# Editing a minibinder against an Aphanomyces PH domain-containing protein

The target, a PH domain-containing protein from Aphanomyces (possibly one domain of it): MYATIDADELKVRTGMLYKKGKRGLVFGRANWKPRFFVLTSKALRYYASATGSLKGVVDLTACGPHDIQAMPQDCPKTGTSSASIWRIAIQTPTRRFFLAAQTSHDMDAWVHDLVEVTTHGLGCRVEEVEHDITVRRRHAMR

The starting binder, 66 residues long: MTNEEAKELIREILERQPDPFEALQYQELLKQDKPFSPQQQGFIKMLYRKAKREYEERQRAKKENQ

Co-folded model of the target and the binder:
């Protein structure tokens, strides 16, 4: 149970990823940290481990699907990191996050779900989807 | 959709063997008496589509490898 997750928030995907830390002590080298990620309908949260403390929150309500990138050009593999080449970038208004998945399949799955959440679950846009469903129901009842 | 329709989708998700950590939320949702919010309903539909897709991928992978 993660203390900052709302009761009506639905978990979409969980798992271990490497996250690139902010600027490290030595030019950010070897600054990839393993974190347990929880993607929900509202946010991407990361923890020290599956049972560990919350380390941060990526606010997805300010992101669109165009802010999610697989294999970003500005995050090439160095030769010394334990993080894989299967990179994901998430652009928020305040920070650009880089993640690394274990395999290309895992990278694709995370990207797909992030795109779905940022497309479907953007704050006010959930209302637009429900409106369309409601209109179809009303037509069926006439 | 109705709450019963939403719970039916949740049962369909559980039949497709989701990740055990994610499965706990579905068990709790089935016990809920409070109506699901419009936001929850939308995401339940999304999660159903995801569960179907991932289940089929796992079945296909089993046939190809073992």
């Amino acid at each position: 149970m993660y203390a900052t997750i709302d009761a009506d928030e639905l978990k979409v995907r969980t798992g271990m990823l490497y996250k690139k830390g902010k600027r490290g002590l030595v030019f950010g080298r070897a600054n990839w940290k393993p974190r347990f990620f929880v993607l929900t309908s509202k946010a991407l949260r990361y923890y020290a481990s599956a049972t560990g403390s919350l380390k941060g929150v990526v606010d997805l309500t300010a992101c669109g699907p165009h802010d999610i990138q697989a294999m970003p050009q500005d995050c090439p593999k160095t030769g010394t990191s334990s993080a894989s080449i299967w990179r994901i970038a998430i652009q928020t208004p305040t920070r650009r996050f880089f993640l690394a998945a274990q395999t290309s399949h895992d990278m694709d799955a995370w990207v797909h779900d992030l795109v779905e959440v940022t497309t479907h679950g953007l704050g006010c846009r959930v209302e637009e989807v429900e409106h369309d469903i409601t209109v179809r129901r009303r037509h069926a009842m006439r | 959709m109705t709450n019963e329709e939403a719970k039916e989708l949740i049962r369909e998700i559980l039949e497709r063997q989701p990740d055990p950590f994610e499965a706990l939320q579905y068990q709790e949702l089935l016990k809920q008496d409070k109506p699901f919010s419009p936001q929850q309903q939308g995401f339940i539909k999304m999660l159903y589509r995801k569960a179907k897709r991932e289940y089929e991928e796992r079945q296909r992978a089993k046939k190809e490898n073992q």

The site comprised a target loop (Asp8, Leu10, Lys11), the following strand (Val12, Arg13, Thr14), nearby Ser41 and a helical face (Asp113, Glu116, Val117, His120). The binder met it with its second and third helices.

All structures and outcomes here were computed predictions about the interface, not measurements. Each mutant was made from, and compared with, the best binder so far, called the parent.

## Phe21→His/Lys50→Arg

The Phe21→His/Lys50→Arg mutant ranked worse and was dropped. In the parent, binder Phe21 on helix 2 lay against target Tyr2, Lys11 and Thr14, while binder Lys50 on helix 3 engaged target Val12 and Asp113. The mutant could not be placed reliably, and neither edit could be blamed individually.

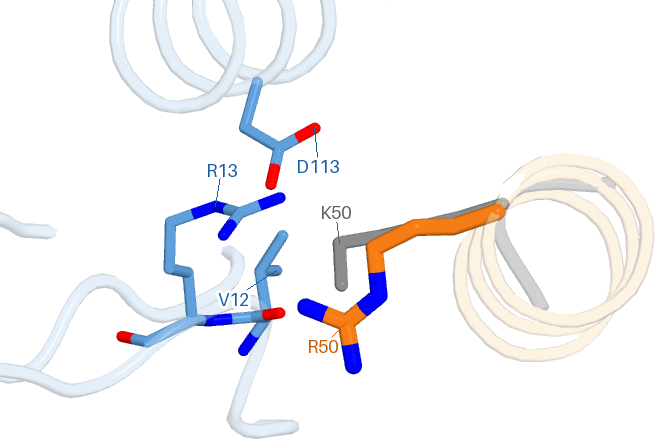
Lys50→Arg overlaid on the parent's pose, with the old side chain gray, the new one orange and target Val12, Arg13 and Asp113 blue. Each close-up shows one of several predicted models, with close polar atoms joined by dashes; the description keeps to bonds found in a majority of the models.

## Glu22→Leu/Phe43→Glu

Glu22→Leu/Phe43→Glu was predicted to impair binding severely. Binder Glu22 on helix 2 had hydrogen-bonded to the backbone of target Thr14, and binder Phe43 on helix 3 had rested on target Ser41, Val117 and His120. No dependable pose emerged, but a carboxylate plausibly suited that partly nonpolar patch poorly.

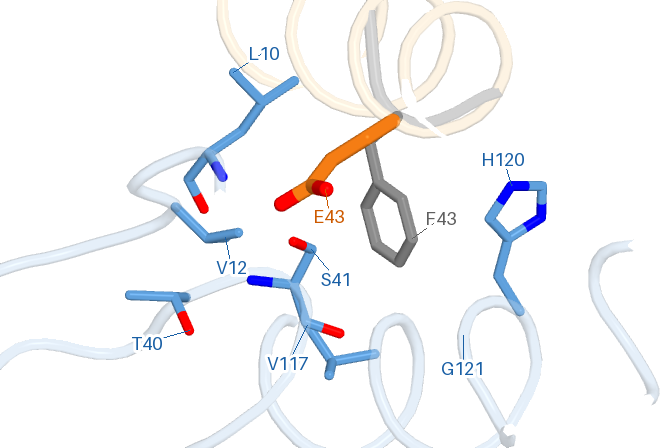
Phe43→Glu overlaid on the parent's pose, near target Ser41, Val117 and His120.

## Lys50→Arg

Alone, Lys50→Arg ranked far worse. The lysine had donated a hydrogen bond to the backbone of target Val12 and formed a salt bridge with target Asp113. Arginine keeps the charge, so its broader tip may have fitted badly beside positive target Arg13, although the pose was too uncertain to tell.

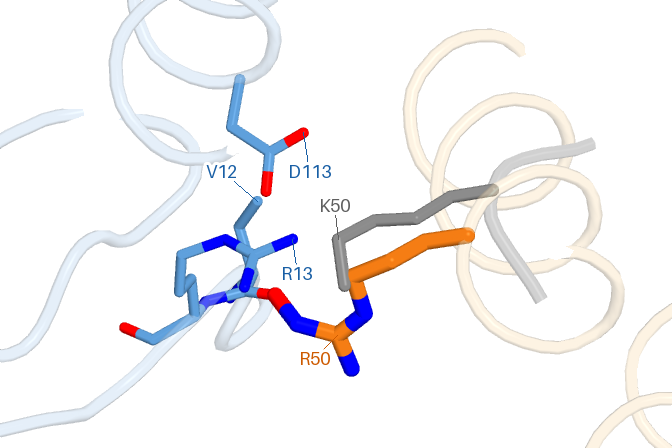
Lys50→Arg with target Val12, Arg13 and Asp113.

## Phe43→Trp/Met46→Ile

Phe43→Trp/Met46→Ile was superior by the score and became the parent. Tryptophan kept phenylalanine's partners and also reached target Val12 and Glu116. One turn along, methionine had touched those same residues, whereas isoleucine met target His120. Better packing apparently outweighed the loss of salt bridges from binder Arg49 and Arg53 to target Glu116 and Asp113, though this mutant did not separate the edits.

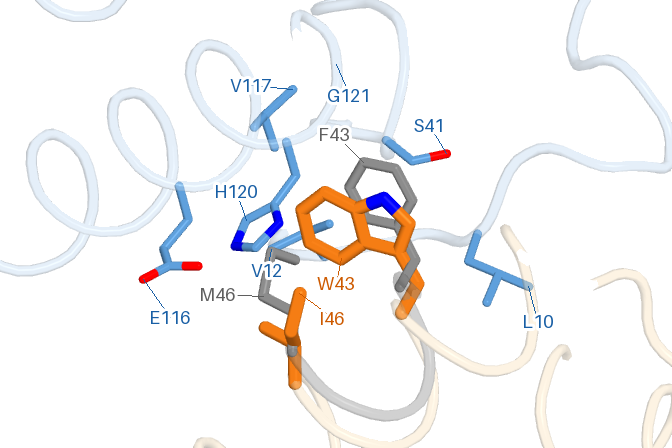
Phe43→Trp/Met46→Ile among target Val12, Ser41, Glu116, Val117 and His120.

## Gln40→Lys

Gln40→Lys, on helix 3, was predicted to improve binding and was kept. Glutamine had only grazed the target loop. Lysine lay along target Asp8 and Leu10 and hydrogen-bonded to the backbone of Ala7, probably helped by its length and by a charge complementary to Asp8. Binder Trp43 also gained a hydrogen bond to target His120.

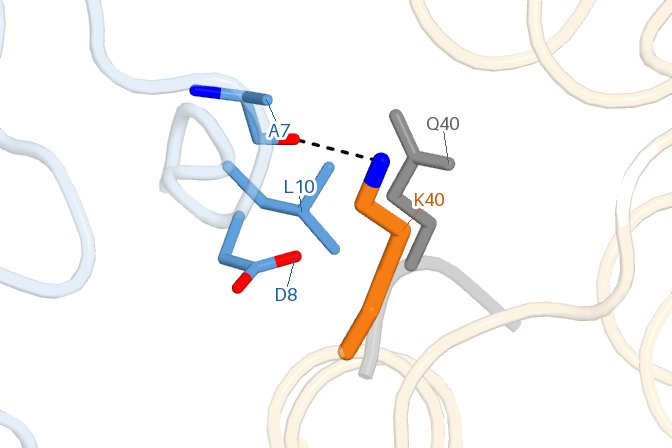
Gln40→Lys beside target Ala7, Asp8 and Leu10.

## Glu12→Gln

Glu12→Gln left the ranking essentially unchanged and was not kept. Neither side chain at this helix 1 position made lasting contact with the target, which likely explains why removing the charge mattered little.

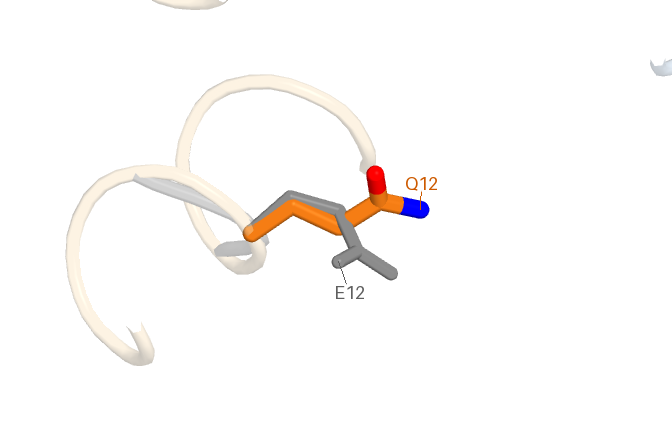
Glu12→Gln with the parent overlaid on the new pose and no target residue near enough to draw.

## Glu22→Leu

By itself, Glu22→Leu ranked better and was carried forward. Glutamate had touched target Arg13 and hydrogen-bonded to Thr14. Leucine instead packed against target Lys11, Val12 and Thr14, while binder Asp19 took up hydrogen bonding to that threonine. The strand thus seemed to gain nonpolar cover while keeping a polar partner. This pointed to Phe43→Glu as the earlier liability, although the parent had since changed.

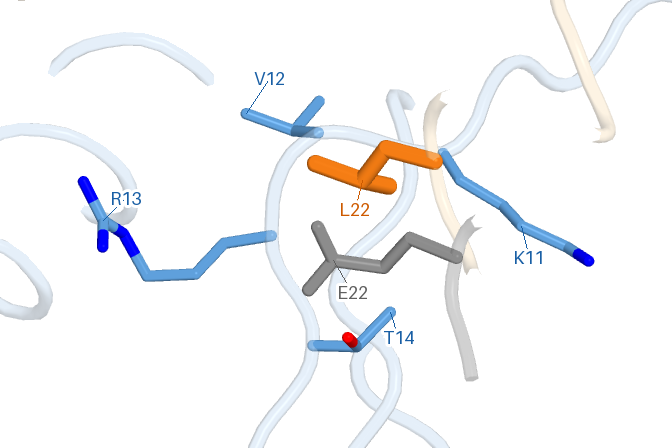
Glu22→Leu against target Lys11, Val12, Arg13 and Thr14.

## Leu22→Arg

Leu22→Arg was far inferior by the score. Arginine gave up leucine's packing and merely brushed target Val12. Binder Asp19 lost its bond to target Thr14, and binder Phe21 left target Phe36 and Ala50. A positive charge near target Lys11 and Arg13 may have been repelled.

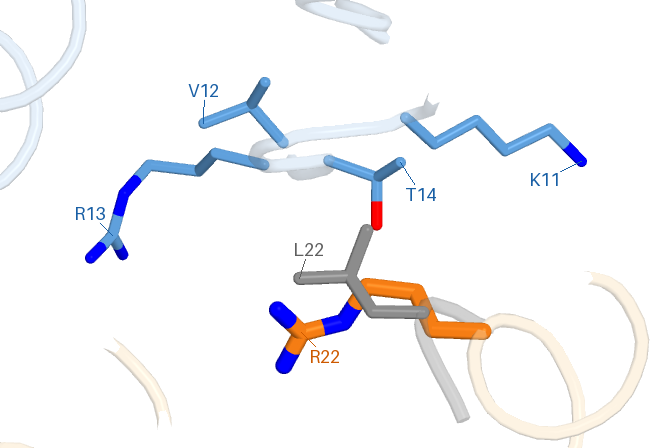
Leu22→Arg near target Lys11, Val12, Arg13 and Thr14.

## Asp19→Tyr

The loop edit Asp19→Tyr was predicted to impair binding. Tyrosine found no stable contact to replace the hydrogen bond to target Thr14, and binder Leu22 lost its packing with target Val12 and Thr14. The short aspartate may have helped seat its neighbour.

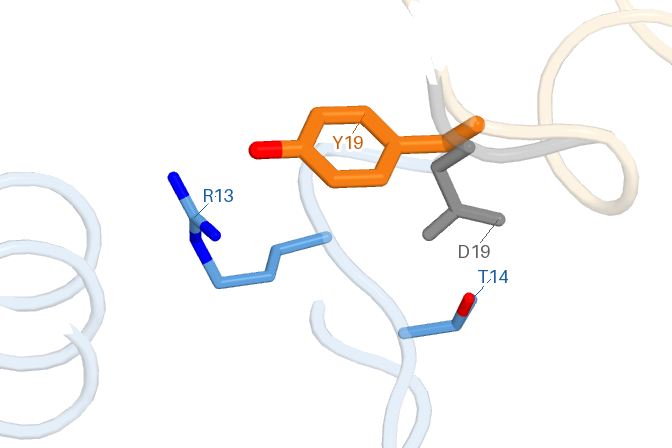
Asp19→Tyr near target Arg13 and Thr14.

## Trp43→Ser

With Trp43→Ser, the binder ranked far worse. Serine hydrogen-bonded to target Ser41 and touched Leu10, but lacked the ring's reach to target Val12, Glu116, Val117 and His120. The pose shifted and helix 2 lost packing. Renewed contacts from binder Arg53 to target His112 and Asp113 evidently did not compensate.

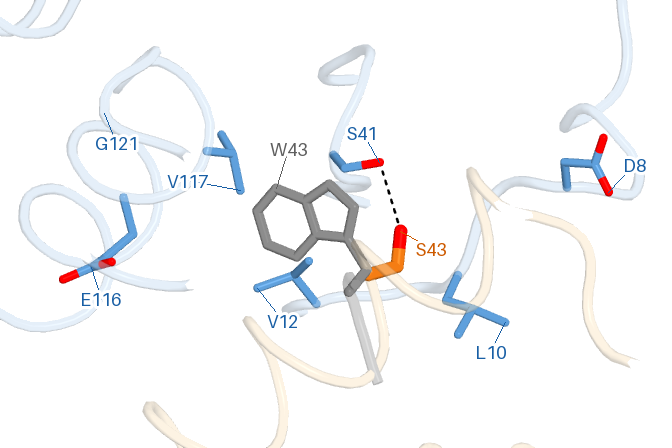
Trp43→Ser among target Leu10, Val12, Ser41, Glu116 and Val117.

## Lys45→Tyr/Arg49→Lys

Lys45→Tyr/Arg49→Lys, both on helix 3, scored about level with the parent, which stayed. Binder position 45 exchanged target Ile133 for Asp132, and position 49 had no consistent partner before or after. Both appeared peripheral.

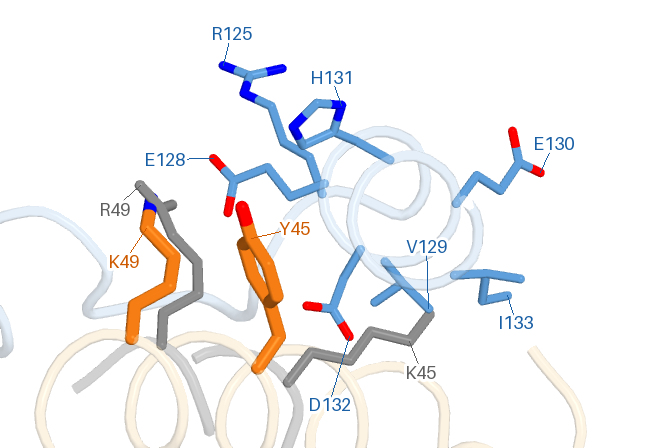
Lys45→Tyr/Arg49→Lys near target Val129, Asp132 and Ile133.

## Gln25→Asn/Leu29→Asp

Predicted binding was greatly impaired by Gln25→Asn/Leu29→Asp on helix 2. Glutamine had packed against target Leu10 and Lys11 and bonded to the latter's backbone. The shorter asparagine still bonded to that lysine, but not to its backbone, which binder Tyr26 took over. Both edited positions lost target Leu10, so uncovering this nonpolar residue was a likely cost.

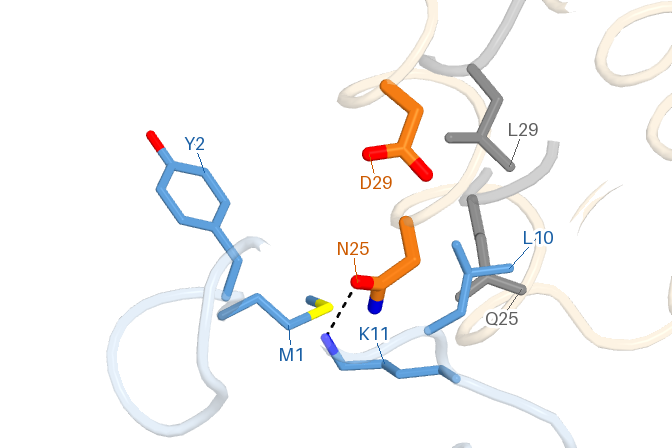
Gln25→Asn/Leu29→Asp beside target Leu10 and Lys11.

## Trp43→His

Trp43→His was inferior by the score. Histidine hydrogen-bonded to the backbone of target Asp8 instead of spanning tryptophan's patch, and binder Ile46 lost target His120. The polar contact apparently repaid only part of the lost packing.

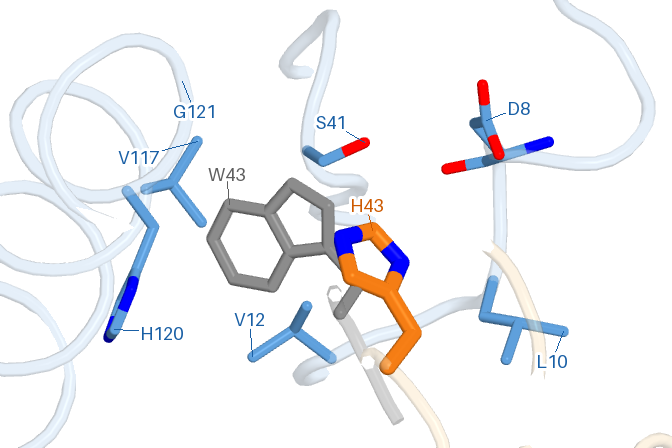
Trp43→His among target Asp8, Val12, Ser41, Val117 and His120.

## Gln25→Gly/Leu47→Val

The Gln25→Gly/Leu47→Val mutant ranked far worse. Glycine lost glutamine's hold on target Leu10 and Lys11, and may also have loosened helix 2. On helix 3, leucine had covered target Leu10 and Val12, whereas valine scarcely reached Lys11 and Val12. Either shortening could have been responsible.

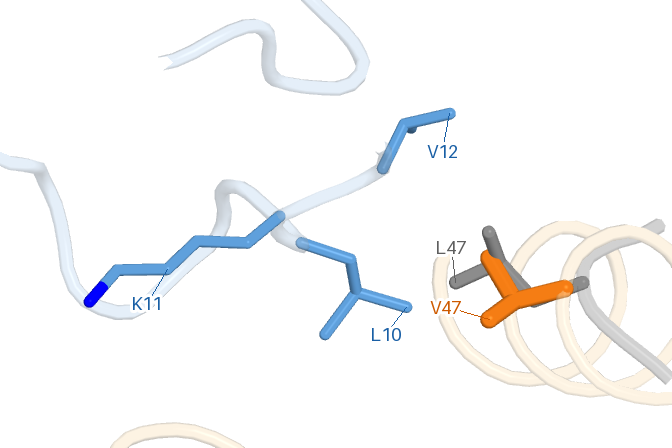
Leu47→Val beside target Leu10, Lys11 and Val12.

## Trp43→Phe

The reversion Trp43→Phe was predicted to impair binding sharply. Phenylalanine touched target Leu10, Val12 and Ser41 but missed the target helix, and binder Ile46 lost target Glu116. This isolated tryptophan's value in this parent, probably as a bridge from strand to helix. Size alone was not the explanation, since the smaller histidine had cost less.

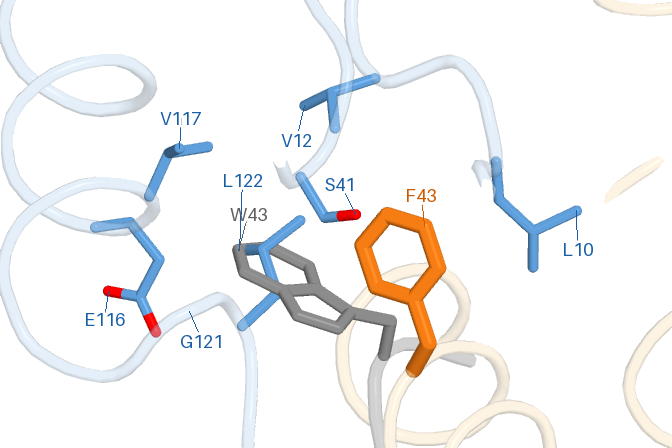
Trp43→Phe among target Leu10, Val12, Ser41, Glu116 and Val117.

## Ile46→Ala/Glu54→Trp

Ile46→Ala/Glu54→Trp was far inferior by the score. On helix 3, isoleucine had leaned on target Glu116 and His120, and glutamate had formed a salt bridge with target Arg13. Losing either could have hurt, but without a trustworthy pose the cause remained open.

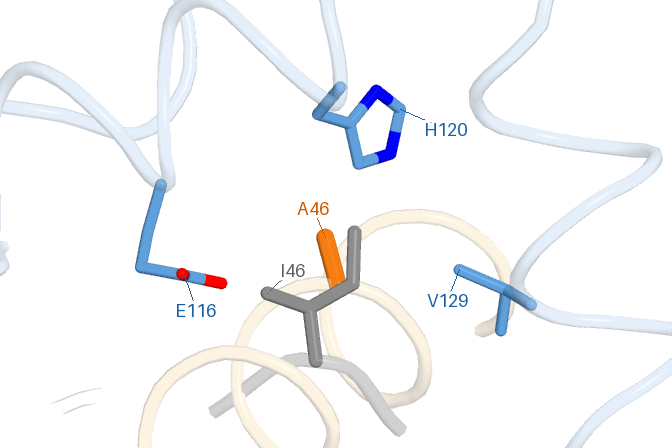
Ile46→Ala near target Glu116, His120 and Val129.

## The best design: Glu22→Leu/Gln40→Lys/Phe43→Trp/Met46→Ile

The last parent ranked far better than the start and had a confidently predicted interface.

Its sequence: MTNEEAKELIREILERQPDPFLALQYQELLKQDKPFSPQKQGWIKILYRKAKREYEERQRAKKENQ

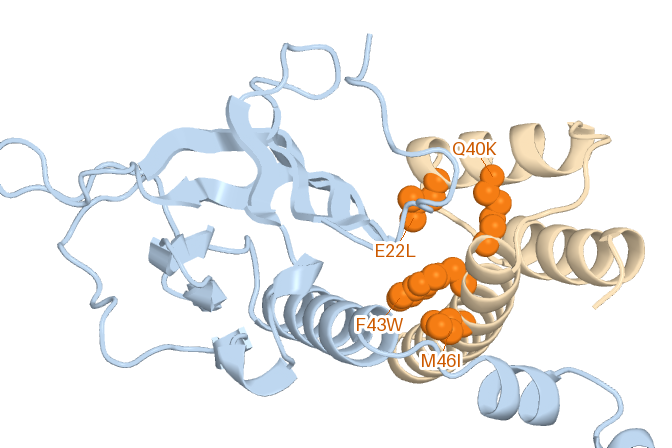
The final complex, with the target pale blue, the binder pale orange and the side chains that differ from the start as orange spheres.

## What this target wants from a binder

The predictions favored tryptophan at binder position 43, linking target Val12 and Ser41 to Glu116, Val117 and His120. They also favored nonpolar cover from target Leu10 to Thr14, supplied by binder Leu22, Leu29 and Leu47, with binder Phe21 and Ile46 packing on either side. Of these supporting positions, only 22 was tested alone.

Around that core, the preferred polar groups often read the target backbone: binder Lys40 at target Ala7, binder Gln25 at target Lys11, and binder Lys50 at target Val12, with a salt bridge to target Asp113. Binder Asp19 and Glu54 partnered target Thr14 and Arg13, respectively. The evidence for binder positions 25 and 54 came only from paired edits.

In the binder, the predictions disfavored arginine at 22 or 50, tyrosine at 19, the smaller replacements tried for Trp43, and paired edits that withdrew side chains from target Leu10. The changes tried at binder positions 12, 45 and 49 made little difference.